# Binder variants against a DUF2577 domain-containing protein from Paenibacillaceae

Target sequence: MSINDAVKQIVKHSFEAQQLTKAMYGTVSSAEPLEVTIEQRFTITEEFLTVPEHLTSQELELEGKRIFLRRGLTVGDKLILLRSEGGSPYVVIGRLET

Starting binder sequence: GREELVELLRSRPRRLPSLPALRRFFSSVLRRAGVEVDDVDVDRVAIAVYRDDLERTREALREIFSEEALERVVRVARELS

This is the structural model for those sequences.
């Protein structure tokens, strides 16, 4: 092992040990109440999830009619999430196309 | 063993009343015990403890640790308590 290789391993270990945010994948397993199964191992409920507004349903009521502008999360949606140390443990970044 | 770890983890919420603090405590115990556990499994235990869900906590600990690893984790958790 060269000195350069040893330095690279030390730097990599330091970043991994200090990593406060990690990208993860999940699947919506329930929409109401919202539940997301993380990497097919653990289902987390909405109090531990942060969902940005662009992933929530948006509708208007106009003259007694409902107009849907944006669909929310639905069962089967594949998600990318961030795992965070300093706040809500999981933040939904986005929905993946299948 | 497992029941002792459950009690040690449950006693921390009164002094560390946040999920991030529980995650950090449990992760530091694992690191010092030399036991590698996936972040998802750390969160599974931490969230179960945070919710005071004894059955989920016991289930997670049973599924995550061998008896040997559990003994090391308990020893470290006791020292850091």
């Amino acid at each position: 092992m060269s000195i350069n290789d040893a330095v690279k391993q030390i730097v990599k270990h330091s970043f991994e040990a200090q990593q406060l945010t990690k990208a993860m994948y999940g699947t919506v397993s329930s929409a109401e109440p919202l539940e997301v199964t993380i990497e097919q191992r653990f289902t987390i409920t909405e109090e531990f999830l942060t969902v940005p507004e662009h992933l929530t349903s948006q509708e208007l009521e106009l003259e007694g009619k409902r107009i849907f502008l944006r669909r929310g999360l639905t069962v089967g949606d594949k998600l990318i999430l961030l795992r965070s140390e300093g706040g809500s443990p999981y933040v939904v970044i986005g929905r993946l196309e299948t | 063993g497992r029941e002792e770890l459950v009690e040690l983890l449950r006693s921390r919420p009164r002094r560390l009343p946040s999920l991030p603090a529980l995650r950090r405590f449990f992760s530091s115990v694992l690191r010092r015990a030399g036991v590698e556990v996936d972040d998802v499994d750390v969160d599974r235990v931490a969230i179960a403890v945070y919710r005071d869900d004894l059955e989920r906590t016991r289930e997670a600990l049973r599924e995550i640790f061998s008896e040997e690893a559990l003994e090391r984790v308990v020893r470290v958790a006791r020292e850091l308590s």

All structures here are modeled, and every binding effect is a prediction rather than a measurement.

## D to E at position 38, D to Y at position 43

Computationally, the binder with these swaps compares very unfavorably with the reference, initially the starting design. Binder D38 forms a salt bridge with target R41, while D43 pairs with target R83 and hydrogen-bonds to Y90. Tyrosine removes the latter's charge and adds bulk, a possible reason the variant cannot be placed reliably.

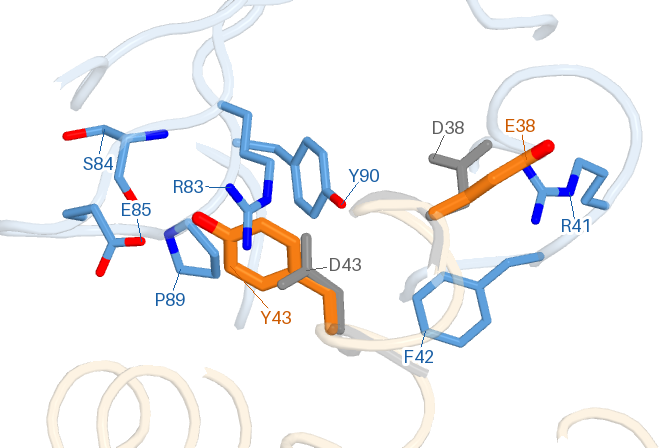
Binder swaps at 38 and 43, overlaid on the reference pose near target R41, R83 and Y90, with old side chains gray, new ones orange and target residues blue. Here and below, any dashes link polar atoms that lie close in one sampled model; some don't hold up in repeat predictions, and the text doesn't count them.

## D to W at position 38, V to M at position 40, D to F at position 43

This variant is predicted to bind far less tightly than the reference, and its placement is uncertain. Aromatic rings replace two salt-bridging aspartates, and methionine lengthens a side chain already resting against target M24, R41 and F42. Lost charge or crowding could be responsible.

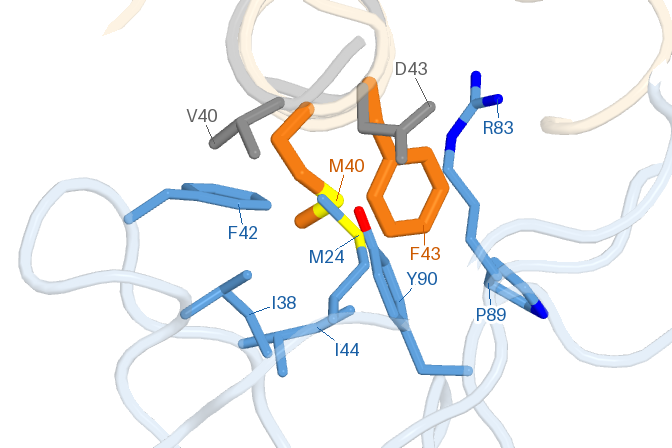
Binder M40 and F43, overlaid on the reference pose near target M24, F42 and R83.

## P to L at position 20, R to K at position 23

These swaps greatly hinder predicted binding, leaving no dependable pose. Binder P20 only grazes target E85 and G87, whereas R23 hydrogen-bonds to the backbone of target S84. Lysine keeps the charge but may lack the reach for that bond.

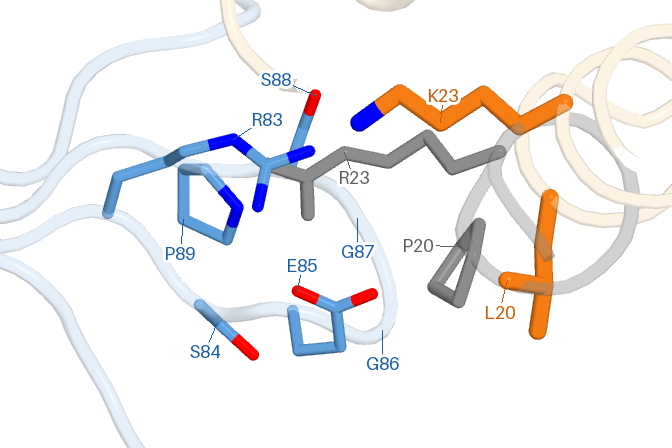
Binder L20 and K23 beside the target's S84 to P89 loop.

## D to W at position 38, D to V at position 41, Y to D at position 50

The computed outcome is a large loss, with no settled placement. Both binder aspartates that pair with target R41 disappear, and a charge replaces the ring lying against target F48. Either change could be costly.

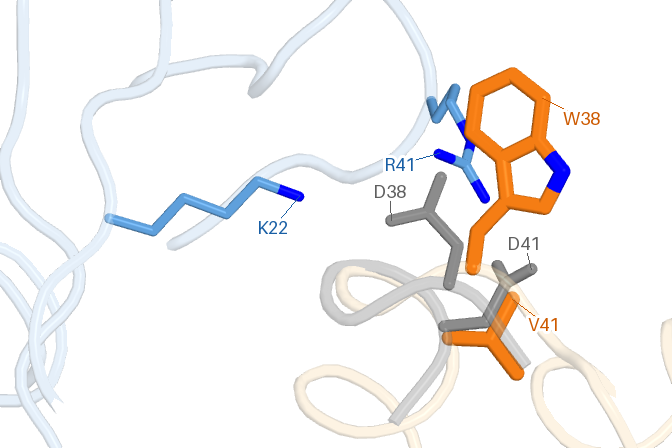
Binder W38 and V41, overlaid on the reference pose near target K22 and R41.

## R to I at position 23, I to F at position 47

In the model, this pair compares unfavorably with the reference. Isoleucine cannot supply binder R23's hydrogen bond, and phenylalanine enlarges the residue touching target F42, I44 and F48. The pose is too uncertain to separate their effects.

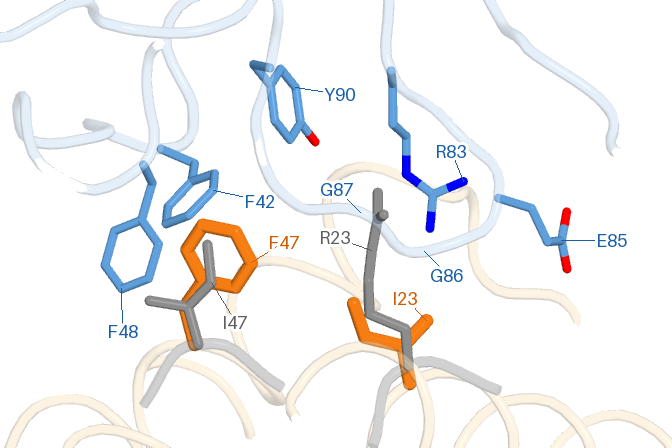
Binder I23 and F47 with target F42, F48 and R83.

## D to W at position 43, I to L at position 47

The variant is expected to bind much more weakly and finds no trustworthy position. Leucine keeps binder position 47 hydrophobic, so suspicion falls more on tryptophan, which gives up the salt bridge to target R83.

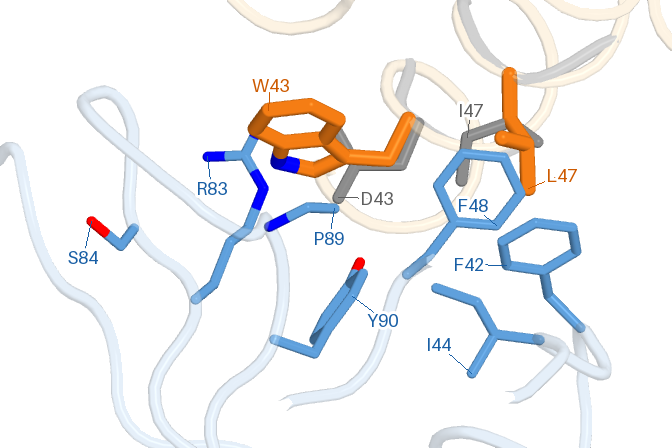
Binder W43 and L47, overlaid on the reference pose near target F48, R83 and Y90.

## R to Y at position 23, D to E at position 39

Together these strongly impair modeled binding, and the pose is unresolved. Binder D39 bridges target K22 and R83. Glutamate preserves its charge but moves it outward, while tyrosine may disrupt the bond from position 23 to target S84.

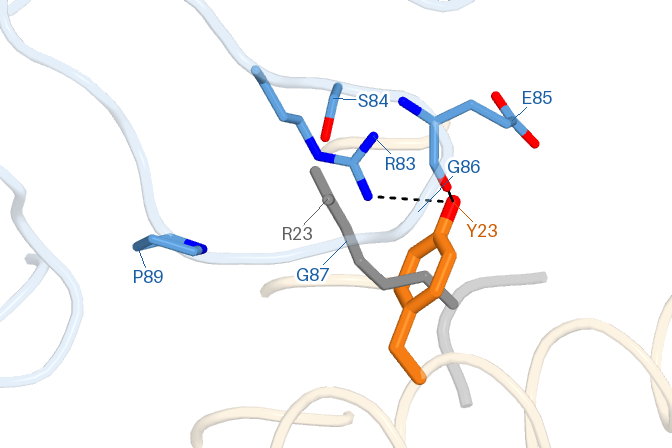
Binder Y23 near target R83, S84 and E85.

## D to A at position 41, D to A at position 43

The predicted result is a steep drop, without a reliable pose. Alanine is too small to crowd anything, which suggests that the lost polar links to target R41, R83 and Y90 matter collectively.

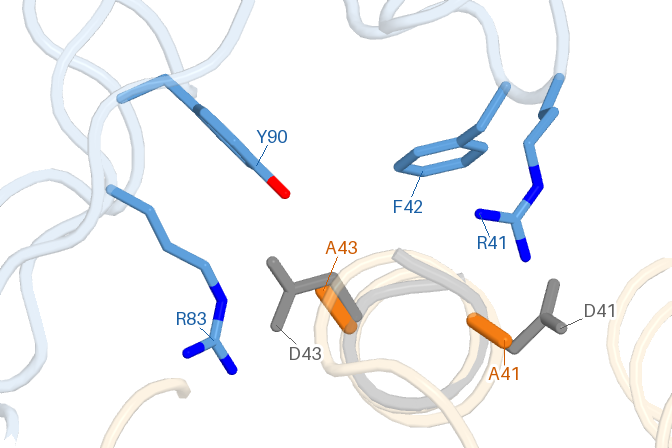
Binder A41 and A43, overlaid on the reference pose near target R41, R83 and Y90.

## L to V at position 19, R to Y at position 23, R to L at position 44

Computationally, this binder falls far behind the reference and cannot be positioned with confidence. Valine shortens the side chain meeting target F48 and P89, leucine replaces the arginine against target F42, and binder R23 is lost again. No single cause can be assigned.

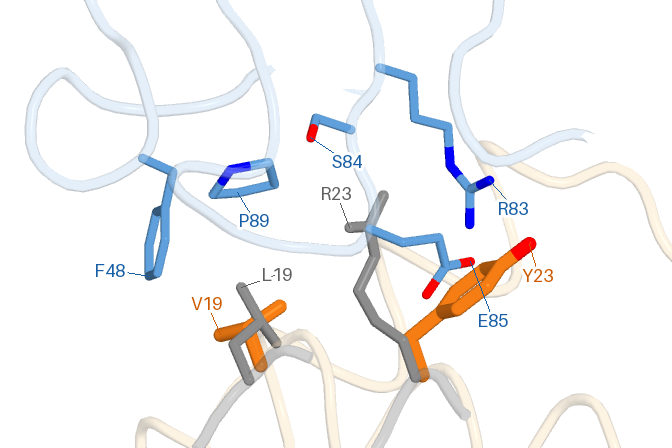
Binder V19 and Y23 near target F48, S84 and P89.

## P to F at position 20, R to M at position 44, I to Y at position 47

This variant is predicted to bind more tightly and becomes the reference. Binder F20 spreads over target E85, G86, G87 and P89, where glycines leave the backbone accessible to a flat ring. M44 touches target R41 as well as F42, and removes a positive charge near that arginine. Y47 keeps the hydrophobic contacts and adds a hydrogen bond to target T45.

Binder E63 also takes over from D38 in pairing with target R41, while R51 leaves target F48. Any of the swaps could contribute to the gain.

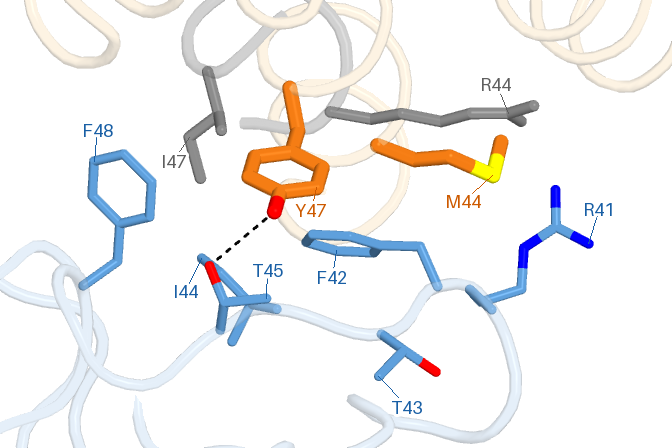
Binder M44 and Y47 against target R41, F42, T45 and F48.

## R to Q at position 23, D to Q at position 39

These swaps badly hinder predicted binding, and no credible pose emerges. Glutamine can hydrogen-bond, but cannot reproduce binder D39's salt bridges to target K22 and R83, and may fall short of target S84 from position 23.

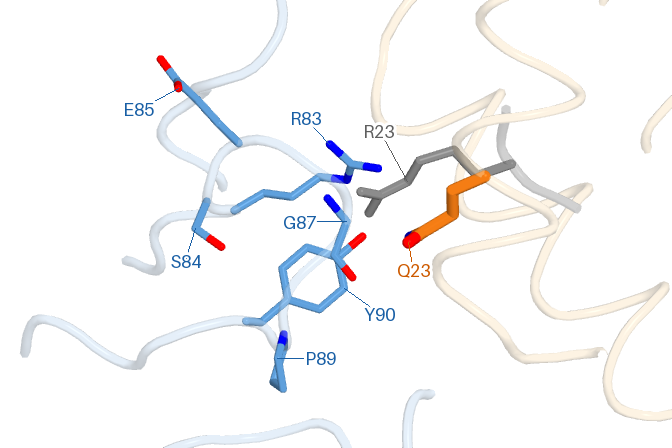
Binder Q23 near target R83 and S84.

## R to M at position 23, D to S at position 41

The modeled outcome is a loss. Binder M23 rests against target P89 and Y90 instead of bonding to S84, and S41 offers target R41 a hydrogen bond in place of a salt bridge. Binder F20 loses much of its loop contact, which new salt bridges from binder R24 and D38 apparently cannot offset.

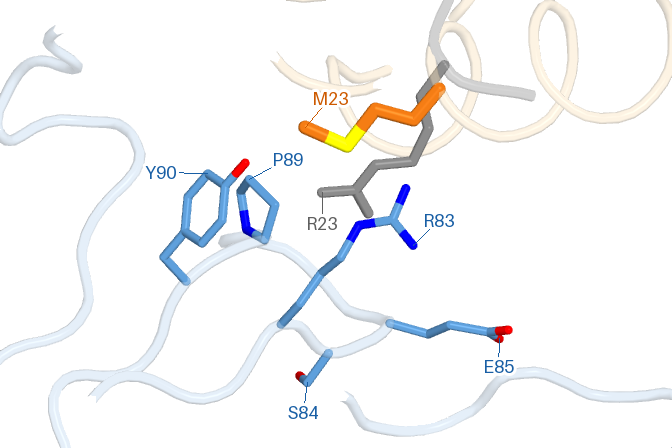
Binder M23 beside target P89 and Y90.

## F to I at position 20, R to K at position 23, R to A at position 56

By prediction, this binder compares very poorly with the reference, and its placement is doubtful. Binder R56 scarcely reaches target R41, so the likelier causes are losing the ring over the target loop and again substituting lysine for R23.

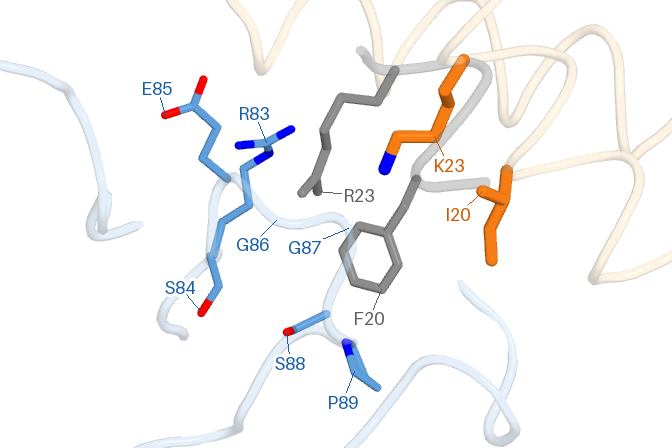
Binder I20 and K23 along target residues R83 to P89.

## L to F at position 19, R to H at position 24

The variant is expected to bind more tightly and is the new reference. Binder F19 meets target F48 and P89 as leucine did, now with an aromatic face. H24 lies against target E85 and hydrogen-bonds to it, where arginine made only marginal contact. Both may help, even though binder Y47 loses its bond to target T45.

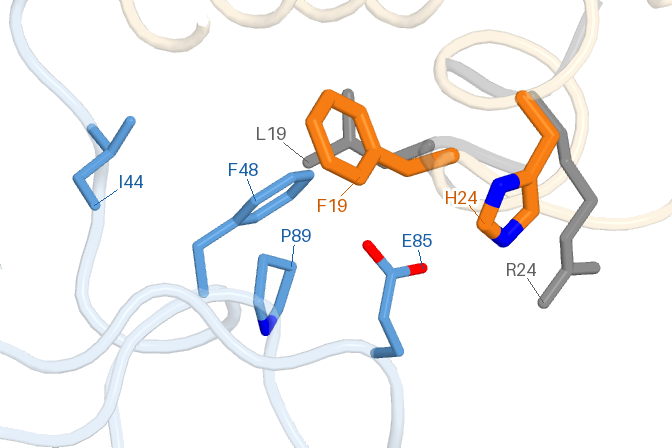
Binder F19 and H24 with target F48, P89 and E85.

## D to W at position 39, E to W at position 63

This pair sharply hinders computed binding. Binder W39 extends its contact to target L20 and T21 but forfeits the salt bridge to R83, and W63 merely brushes target R41, formerly its charged partner. Binder R23 also stops pairing with target E85. Added surface seems a poor substitute for matched charges here.

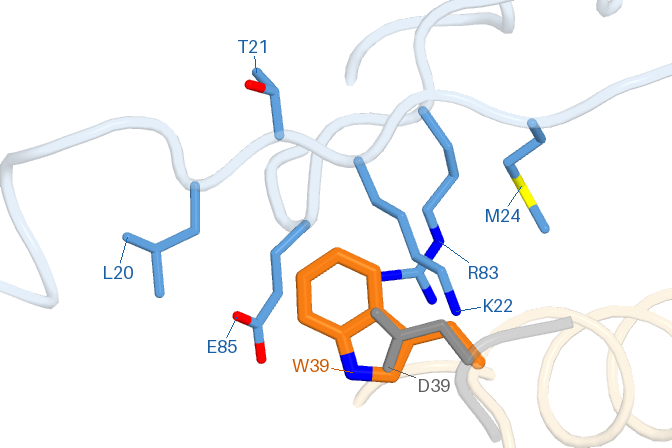
Binder W39 against target L20, T21, K22 and R83.

## F to Y at position 20, V to P at position 40, Y to F at position 47

The predicted outcome is a large loss. Binder Y20 gains backbone hydrogen bonds to target G87 and S88, and F47 keeps its hydrophobic partners. P40, however, retains only target M24, losing I38, R41 and F42, and binder E63 parts from target R41. Proline may distort this helix, though its effect is not isolated.

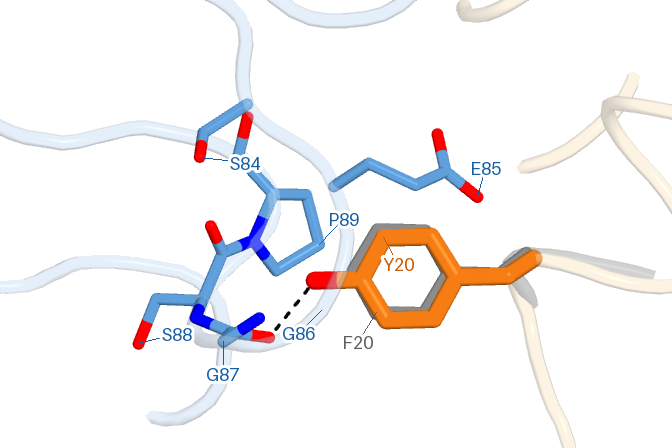
Binder Y20 beside target E85, G87, S88 and P89.

## R to E at position 23, Y to V at position 47

Computationally, this variant is far inferior to the reference, with no convincing pose. Glutamate should relieve repulsion from target R83, but puts a negative charge near target E85, binder R23's salt-bridge partner. Valine offers much less surface to target F42, I44 and F48.

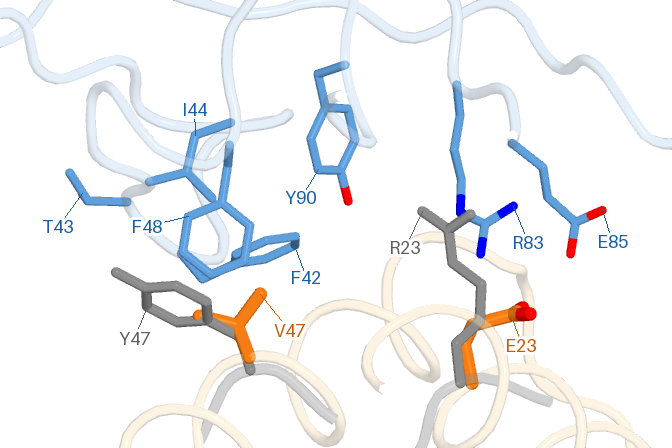
Binder E23 and V47 near target R83, E85, F42 and F48.

## V to A at position 40, E to Q at position 63

The variant is predicted to bind about as tightly as the reference, which stays unchanged. Binder A40 touches only target E39 and R41, and Q63 makes no lasting contact. Binder D38 resumes its salt bridge with target R41, perhaps compensating.

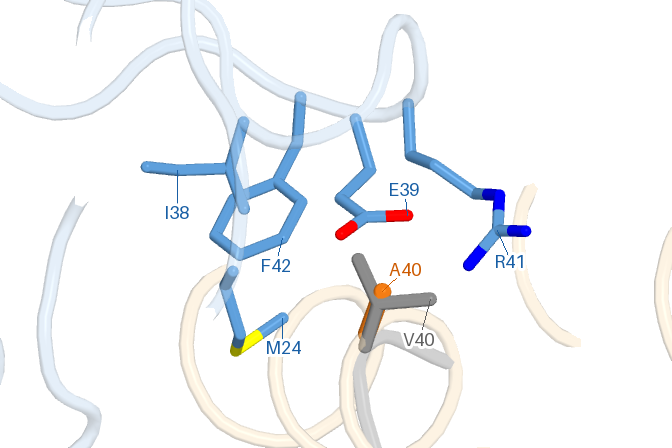
Binder A40 near target M24, E39 and R41.

## P to K at position 13, R to K at position 51

These swaps help predicted binding and are kept. Binder R51 was only fleetingly in contact with target T45, whereas K51 forms a salt bridge with target E47. Binder Y47 also hydrogen-bonds to the side chain and backbone of T45. Position 13 has no steady contact before or after, so contacts cannot explain any share it has in the gain.

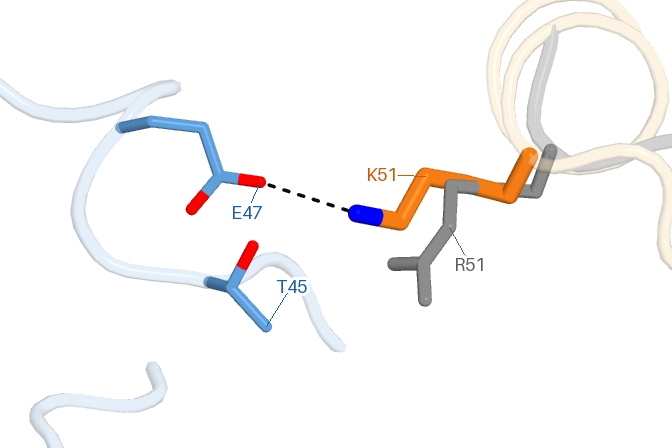
Binder K51 with target T45 and E47.

## What this target wants from a binder

The last variant is the best overall, with a confidently modeled interface and far better predicted binding than the start. It carries K13, F19, F20, H24, M44, Y47 and K51.

Final binder sequence: GREELVELLRSRKRRLPSFFALRHFFSSVLRRAGVEVDDVDVDMVAYAVYKDDLERTREALREIFSEEALERVVRVARELS

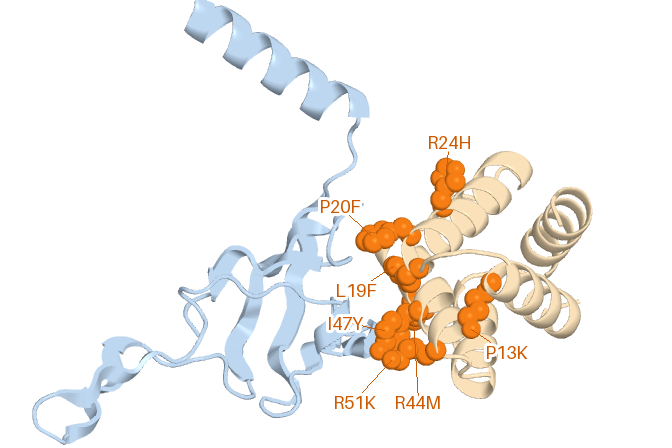
The final complex, target pale blue and binder pale orange, with side chains changed from the start as orange spheres.

Because swaps always come in groups, preferences at single positions are inferences. The predictions favor aromatic and hydrophobic cover for the target's nonpolar surface: binder F19, Y47 and Y50 around target F48, M44 and Y47 against target F42, and F20 across the glycine-rich loop. Position 40 accommodates valine or, in the one combination tried, alanine.

They also favor matched charges: binder D39 and D43 at target R83, D41 with either E63 or D38 at target R41, and K51 at target E47. Binder R23 bonds to target S84 and E85 despite its nearness to R83, and histidine at 24 accompanies a gain.

Every variant altering binder position 23, 39, 41 or 43 is predicted to bind less well, even when the charge is conserved. The models therefore argue against replacing these residues, trading salt bridges for bulky rings, introducing proline at 40, or shrinking the side chains at 19, 20 and 47.